Designing a minibinder against a SinR family protein

The target is a SinR family protein from Acetobacteraceae, or possibly one domain of it: MTTYIVAYERLPGQDYAELEQKLASFSEGFHEIDNFWLIGSNLIIADLRDVLSKLLPEGAKLMVMKYVPHNSMEMGAAAWHGFSLTQEGWLAQNL

The starting binder is a helical design of 91 residues: GVEEILKKAEKLLPGLSEKQRRKLINKFRRYFKYAERAIKMNNKEGIREVKYNVLLQLRYALGEEYERRKPYYERAIKEIMEEFERRVREQ

Predicted complex (target, then binder):
Amino acid sequence: MTTYIVAYERLPGQDYAELEQKLASFSEGFHEIDNFWLIGSNLIIADLRDVLSKLLPEGAKLMVMKYVPHNSMEMGAAAWHGFSLTQEGWLAQNL
Amino acid sequence: GVEEILKKAEKLLPGLSEKQRRKLINKFRRYFKYAERAIKMNNKEGIREVKYNVLLQLRYALGEEYERRKPYYERAIKEIMEEFERRVREQ
Repeated sequence: MTTYIVAYERLPGQDYAELEQKLASFSEGFHEIDNFWLIGSNLIIADLRDVLSKLLPEGAKLMVMKYVPHNSMEMGAAAWHGFSLTQEGWLAQNL
Repeated sequence: GVEEILKKAEKLLPGLSEKQRRKLINKFRRYFKYAERAIKMNNKEGIREVKYNVLLQLRYALGEEYERRKPYYERAIKEIMEEFERRVREQ
């Protein structure tokens, strides 16, 4: 069970109900900030990003980050959707 | 070990500045150390995540070359990981 940080862009006039219903279905969830969720999942980050991005309104950005506690032996990871190539380059270099 | 597999992955890198190359090699070293533990624990999801992370870094380091030859890089990493699994299980 991995804790993931999920953040997404909210575009005016778009419907996020399907995405948010899916996010609410994950175990150990925490949602107290708009468009920002902590969820538990056994999916690897790439698969989780793919599941969520299919439910995201077209044109919106999404970021998934693996939370790794200090001194954990876990490997950090990030995955994203909807960014420009330049932005993705920065993310790949720095995350 | 990890350093032997790291040398194989390093051969796939493009020309990079010394700073960028060192940073990427350090990332790969961390990934392969994690993969070694994942193999020993029979953690298949962990192994898949390492392949994702390595291919992600290759995509952005290689740019258009990666997109043009994507099946080649995917096969190369698959083979590197399979060899790593064999070596780790033989220890």

The site runs from a loop carrying target Met73, Glu74 and Met75, along the strand from Ala77 to Trp80, to a helix bearing Glu88, Ala92 and Gln93. Target Lys66 and the stretch from Ile44 to Asp47 lie alongside. The binder meets this surface with its second and third helices. All structures and effects on binding described here come from prediction rather than laboratory measurement.

In round 1, introducing p.Lys23Ser/p.Lys27Tyr/p.Glu49Ile/p.Arg59Val into the binder severely compromises predicted affinity. Binder Lys23 only grazes the target, but Lys27 hydrogen-bonds to the backbone of target Ala92 and Gln93, while Glu49 and Arg59 form salt bridges with target Lys66 and Glu88. All these binder charges disappear, and the variant cannot be placed reliably.

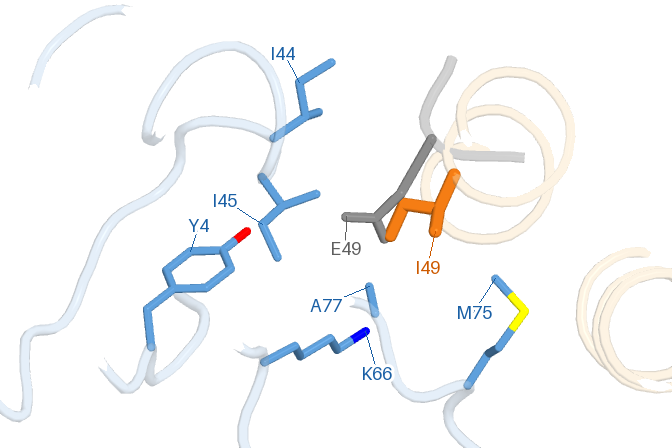
The p.Glu49Ile change, old side chain gray and new one orange, with target residues including Lys66, Met75 and Ala77 in blue. The close-ups each come from a single predicted structure, whose polar contacts are dashed; only those that persist from model to model count as bonds in the text.

Introducing p.Tyr31Phe/p.Arg59Tyr in round 2 is expected to lower binding. Phenylalanine keeps the ring that binder Tyr31 rests on target Met75, whereas tyrosine cannot reproduce the salt bridge to target Glu88. With the new complex uncertain, either change could be responsible.

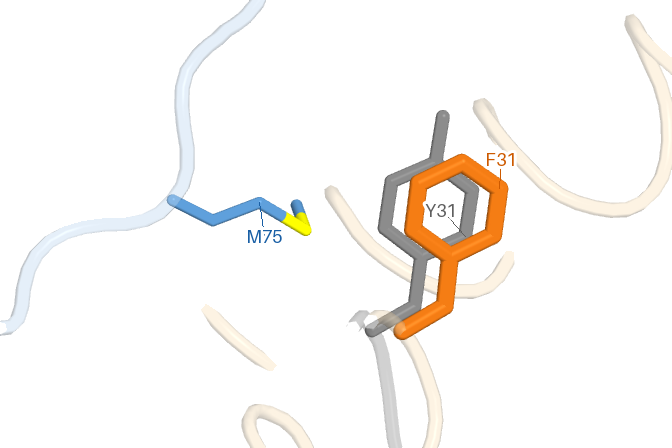
The p.Tyr31Phe change beside target Met75.

With p.Arg37Trp/p.Arg48Ala/p.Glu49Lys/p.Arg59Met in round 3, the modelled interaction is badly undermined. The arginines being replaced engage target Met73, Asp47 and Glu88, respectively. No dependable arrangement emerges, though a lysine facing target Lys66 would plausibly turn attraction into repulsion.

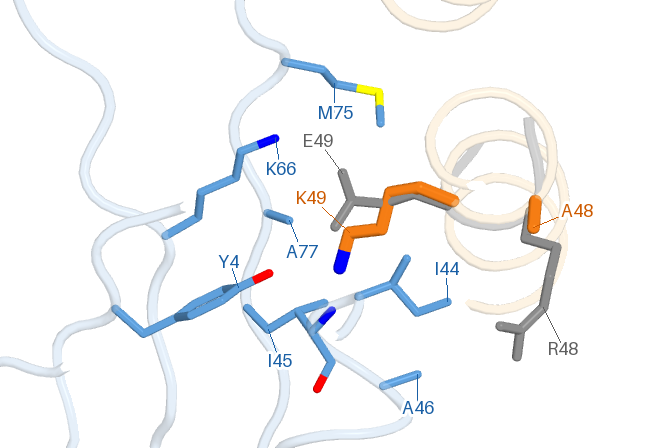
The p.Glu49Lys/p.Arg48Ala changes laid onto the earlier pose, near target Ile44 and Lys66.

The round 4 variant, p.Tyr52Glu/p.Gln57Ile, has far lower predicted affinity than the current lead, still the starting design. Binder Tyr52, on the third helix, lies against target Ile45 and Ala46 and hydrogen-bonds to the Ala78 backbone; binder Gln57 bonds to the backbone of target Ala92. Glutamate lacks the ring, isoleucine lacks the amide, and the docking becomes doubtful.

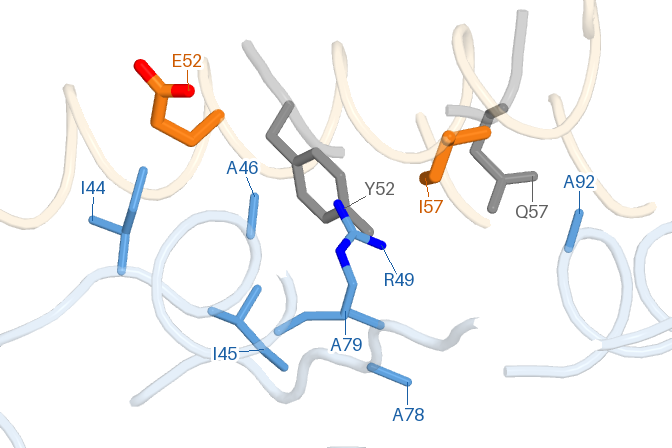
The p.Tyr52Glu/p.Gln57Ile changes with target Ile45, Ala46, Ala78 and Ala92.

After p.Tyr34Met/p.Tyr52Glu in round 5, the binder is predicted to hold on far more loosely. The ring that binder Tyr34 lays over target Glu74 and Met75 goes along with that of Tyr52, and no clear binding mode remains.

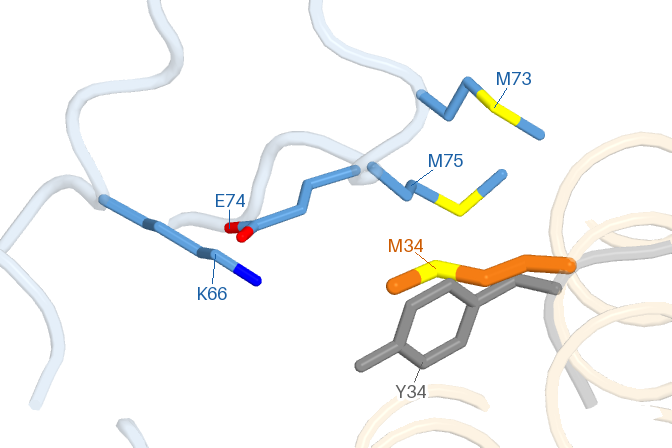
The p.Tyr34Met change near target Lys66, Glu74 and Met75.

Introduced in round 6, p.Glu45Asp/p.Leu56Thr gives improved predicted affinity and becomes the current lead. Both smaller side chains, on the third helix, keep their partners, target Ile44 and Trp80 respectively. Binder Asn53 also gains a hydrogen bond to the backbone of target Gly76. Perhaps less bulk lets the helix settle better, although neither change can be credited alone.

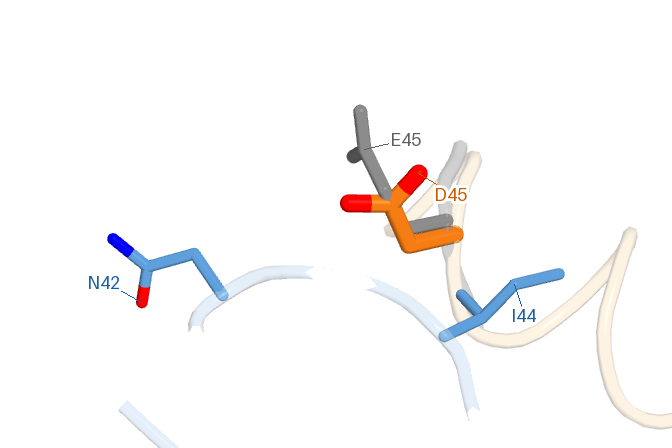
The p.Glu45Asp change beside target Asn42 and Ile44.

Making p.Tyr34Met/p.Arg48Leu in round 7 is expected to lower binding sharply. Methionine still touches target Met75 but loses the hydrogen bond and packing with Glu74; leucine still touches target Ile44 but cannot pair with Asp47. Binder Arg37 and Glu49 also lose their bonds to the target backbone, which suggests that hydrophobic contact alone does not hold this region in place.

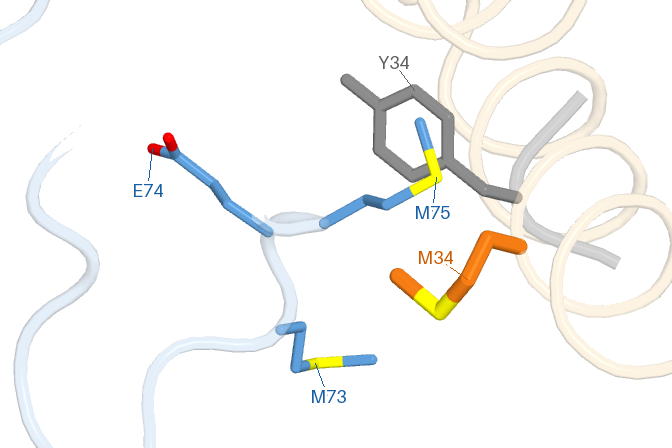
The p.Tyr34Met change against target Met73, Glu74 and Met75.

Owing to p.Phe28Leu/p.Tyr52Lys/p.Gln57Ala/p.Ile77Leu in round 8, the computed interaction is greatly weakened, and its geometry is unresolved. The side chains that bond to the backbone of target Ala78 and Ala92 are both replaced. Binder Phe28 and Ile77 have no consistent target contact, so any effect there may act through the fold.

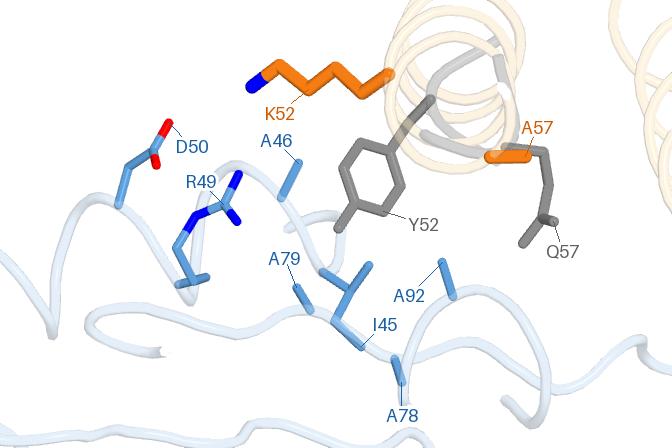
The p.Tyr52Lys/p.Gln57Ala changes with target Ile45, Ala78 and Ala92.

For p.Arg48Ser/p.Tyr60Leu in round 9, predicted affinity is far below the current lead's. Serine gives up the salt bridge to target Asp47. Binder Tyr60 hydrogen-bonds to target Trp80 and Glu88 and covers Gly89 and Ala92, and leucine has no hydroxyl for those bonds. Where the variant sits is unclear.

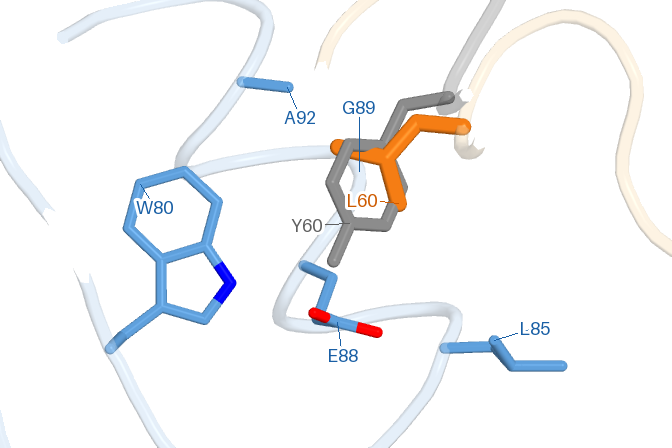
The p.Tyr60Leu change among target Trp80, Glu88 and Ala92.

After p.Lys27Val/p.Glu49Met/p.Tyr52Ile/p.Arg59Lys in round 10, the modelled grip is much looser, with no settled orientation. Binder Arg59 only brushes target Glu88 in the current lead. The other changes therefore look costlier, since they put nonpolar groups where side chains bond to the target backbone.

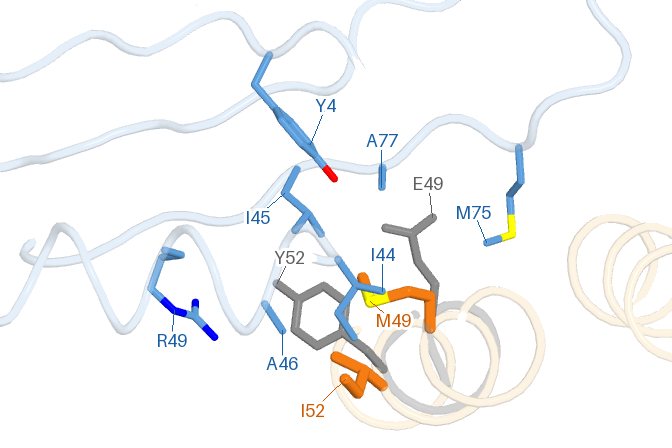
The p.Glu49Met/p.Tyr52Ile changes laid onto the earlier pose, near target Ile45, Ala46 and Met75.

In round 11, p.Glu49Tyr/p.Tyr52Leu gives a heavily compromised predicted affinity and no trustworthy complex. The binder loses its charged partner for target Lys66, and leucine, although hydrophobic, cannot bond to the backbone of target Ala78.

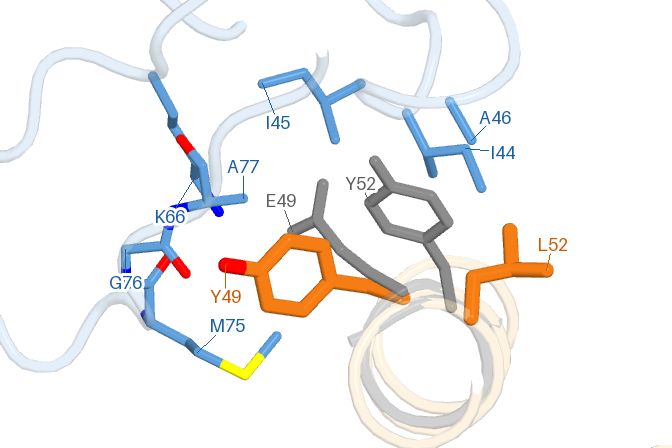
The p.Glu49Tyr/p.Tyr52Leu changes laid onto the earlier pose, near target Ile45, Ala46 and Lys66.

Introducing p.Arg48Lys/p.Tyr52Pro in round 12 is predicted to cut binding steeply. Lysine keeps the charge that pairs with target Asp47, but proline removes the ring and may distort the third helix. The variant's placement is too uncertain to confirm this.

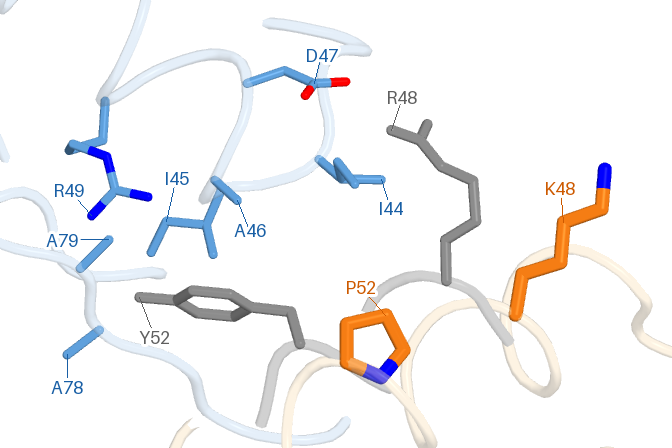
The p.Arg48Lys/p.Tyr52Pro changes with target Ile45, Asp47 and Ala78.

With p.Arg37Tyr/p.Lys51Glu in round 13, the modelled interaction is reinforced, and both changes join the current lead. Binder Tyr37, on the second helix, keeps the packing against target Met73 without the arginine's backbone hydrogen bond, while binder position 51 makes no regular contact before or after. Aromatic rings pair well with methionine, but the contacts alone do not explain the gain.

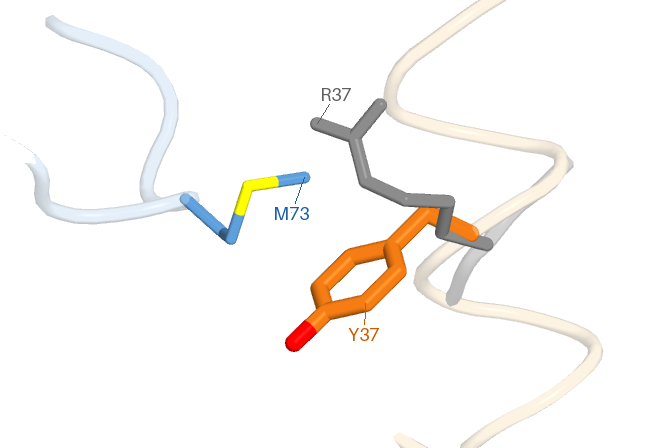
The p.Arg37Tyr change beside target Met73.

The round 14 variant, p.Tyr37Gln/p.Tyr60Ser, has a predicted affinity similar to the current lead's and is not kept. Glutamine lets go of target Met73, and serine merely skims target Gly89 and Ala92, without the bonds to Trp80 and Glu88. Why so much lost contact costs so little is not evident.

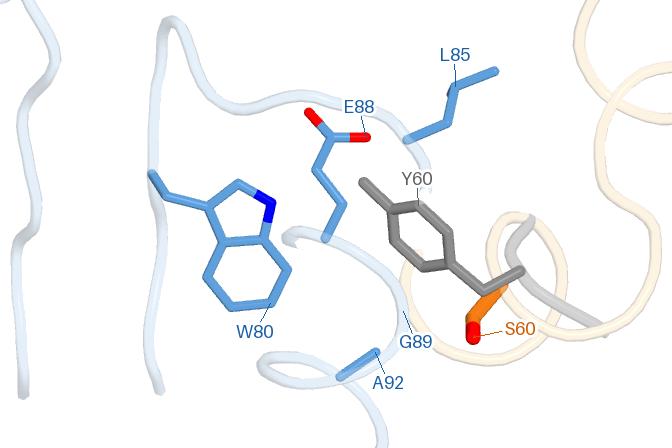
The p.Tyr60Ser change among target Trp80, Glu88, Gly89 and Ala92.

After p.Glu49Trp/p.Tyr60Lys in round 15, the binder is expected to hold the target much more loosely. A bulky ring replaces the acid facing target Lys66, and a flexible cation replaces the ring beside target Trp80. No convincing fit is found.

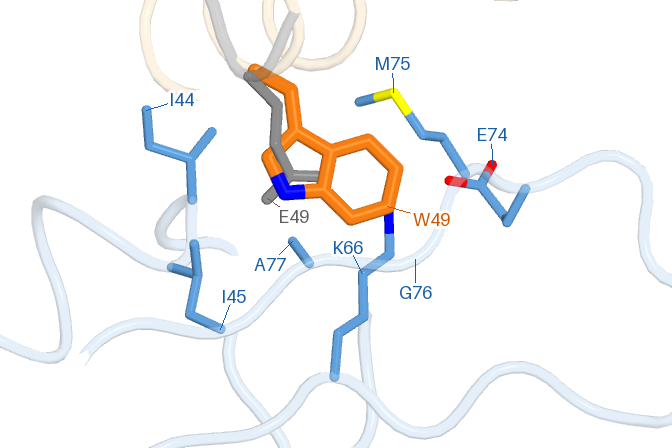
The p.Glu49Trp change laid onto the earlier pose, near target Lys66, Glu74 and Met75.

Introduced in round 16, p.Tyr37Lys/p.Tyr60Phe compromises predicted affinity. Lysine hardly reaches target Met73, and phenylalanine keeps target Gly89 and Ala92 but loses Trp80, Leu85 and Glu88. The missing hydrogen bonds are an incomplete explanation, because serine also loses them in round 14 without a clear penalty.

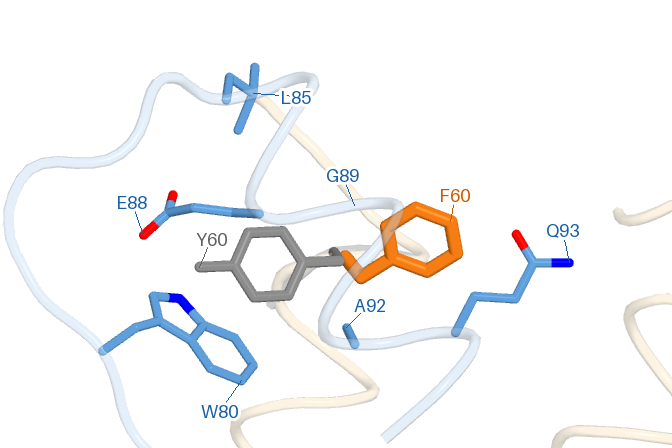
The p.Tyr60Phe change among target Trp80, Leu85, Glu88 and Ala92.

Making p.Arg48Lys/p.Tyr52Lys in round 17 is predicted to lower binding greatly, leaving the complex poorly defined. Binder position 48 stays positive, so the likelier cause is trading a ring for a charge over the nonpolar patch of target Ile45, Ala46 and Ala79.

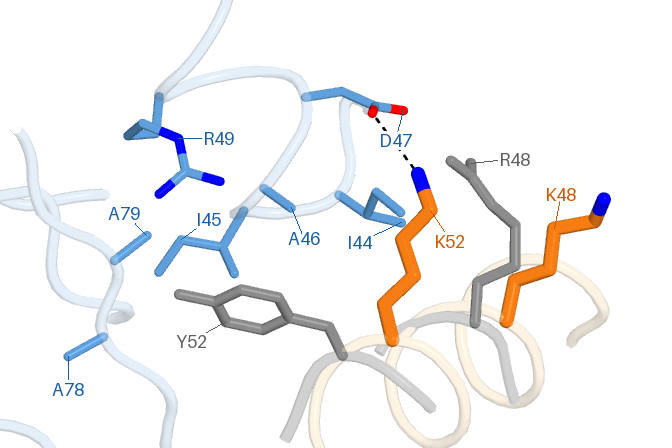
The p.Arg48Lys/p.Tyr52Lys changes with target Ile45, Ala46, Asp47 and Ala79.

Through p.Pro14Glu/p.Gly15Ser/p.Ala38Val/p.Asn53Leu in round 18, the computed interaction is strengthened, and this variant becomes the current lead. Of these binder positions, only 53 consistently touches the target. Leucine gives up the bond to the target Gly76 backbone and nestles against Ala77 as well as Met75, while binder Glu49 releases both of those and the target Ile45 backbone. A better hydrophobic fit is plausible, though the accompanying changes may contribute.

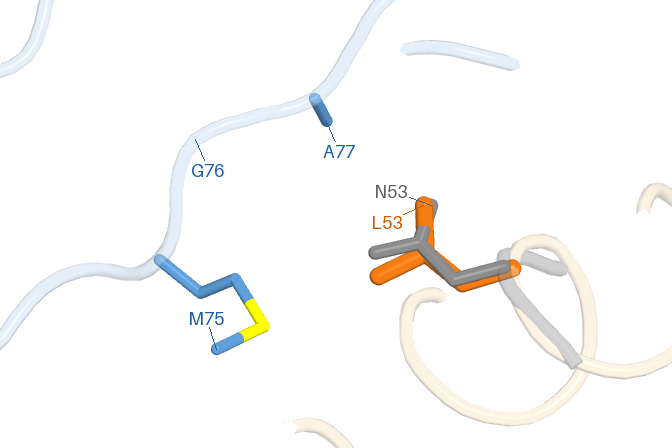
The p.Asn53Leu change against target Met75, Gly76 and Ala77.

After p.Lys27Gln/p.Tyr34Ile/p.Thr56Ala/p.Tyr60Ser in round 19, the predicted hold is far looser, and the binder's position is in doubt. Serine at binder position 60 is tolerated in round 14, so suspicion falls on the combined loss, including binder Lys27 at target Ala92 and Gln93, Tyr34 at target Glu74 and Met75, and Thr56 at target Trp80.

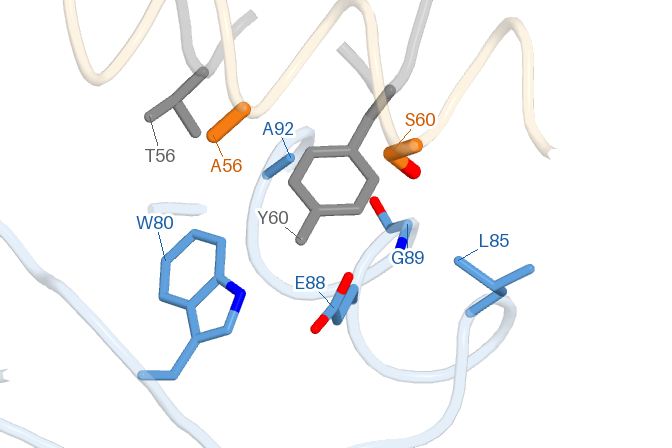
The p.Thr56Ala/p.Tyr60Ser changes with target Trp80, Glu88 and Ala92.

The best design overall is that of round 18, carrying p.Pro14Glu/p.Gly15Ser/p.Arg37Tyr/p.Ala38Val/p.Glu45Asp/p.Lys51Glu/p.Asn53Leu/p.Leu56Thr. It is predicted to bind far better than the start, with a confidently modelled interface. Its sequence is: GVEEILKKAEKLLESLSEKQRRKLINKFRRYFKYAEYVIKMNNKDGIREVEYLVLTQLRYALGEEYERRKPYYERAIKEIMEEFERRVREQ

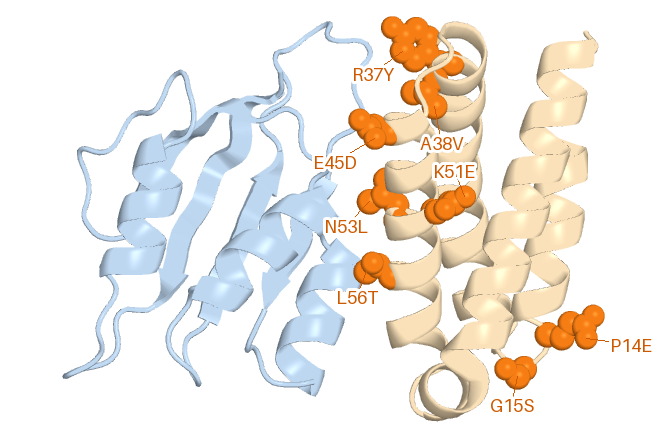
The whole final complex, target pale blue and binder pale orange, with side chains that differ from the start as orange spheres.

Against this target, the predictions favor a third helix that combines nonpolar packing with matched charges. Binder Tyr52 covers target Ile45, Ala46 and Ala79 while bonding to the Ala78 backbone, and binder Arg48 and Glu49 pair with target Asp47 and Lys66. Every variant replacing one of these three fares far worse, although none is changed alone. Around them, the favored combination has leucine at 53 against target Met75 and Ala77, and compact Asp45 and Thr56 against target Ile44 and Trp80.

On the second helix, the predictions favor tyrosines at 31, 34 and 37 along the target's methionine-rich loop, with Tyr34 also bonding to target Glu74, and Lys27 reaching the backbone of target Ala92 and Gln93. Binder Tyr37 and Tyr60 appear more negotiable, depending on their replacements. What the predictions discourage is removing or reversing the charges at binder positions 48 and 49, putting a charged residue, an aliphatic one or proline at 52, and giving up the hydrogen-bonding ring at 34.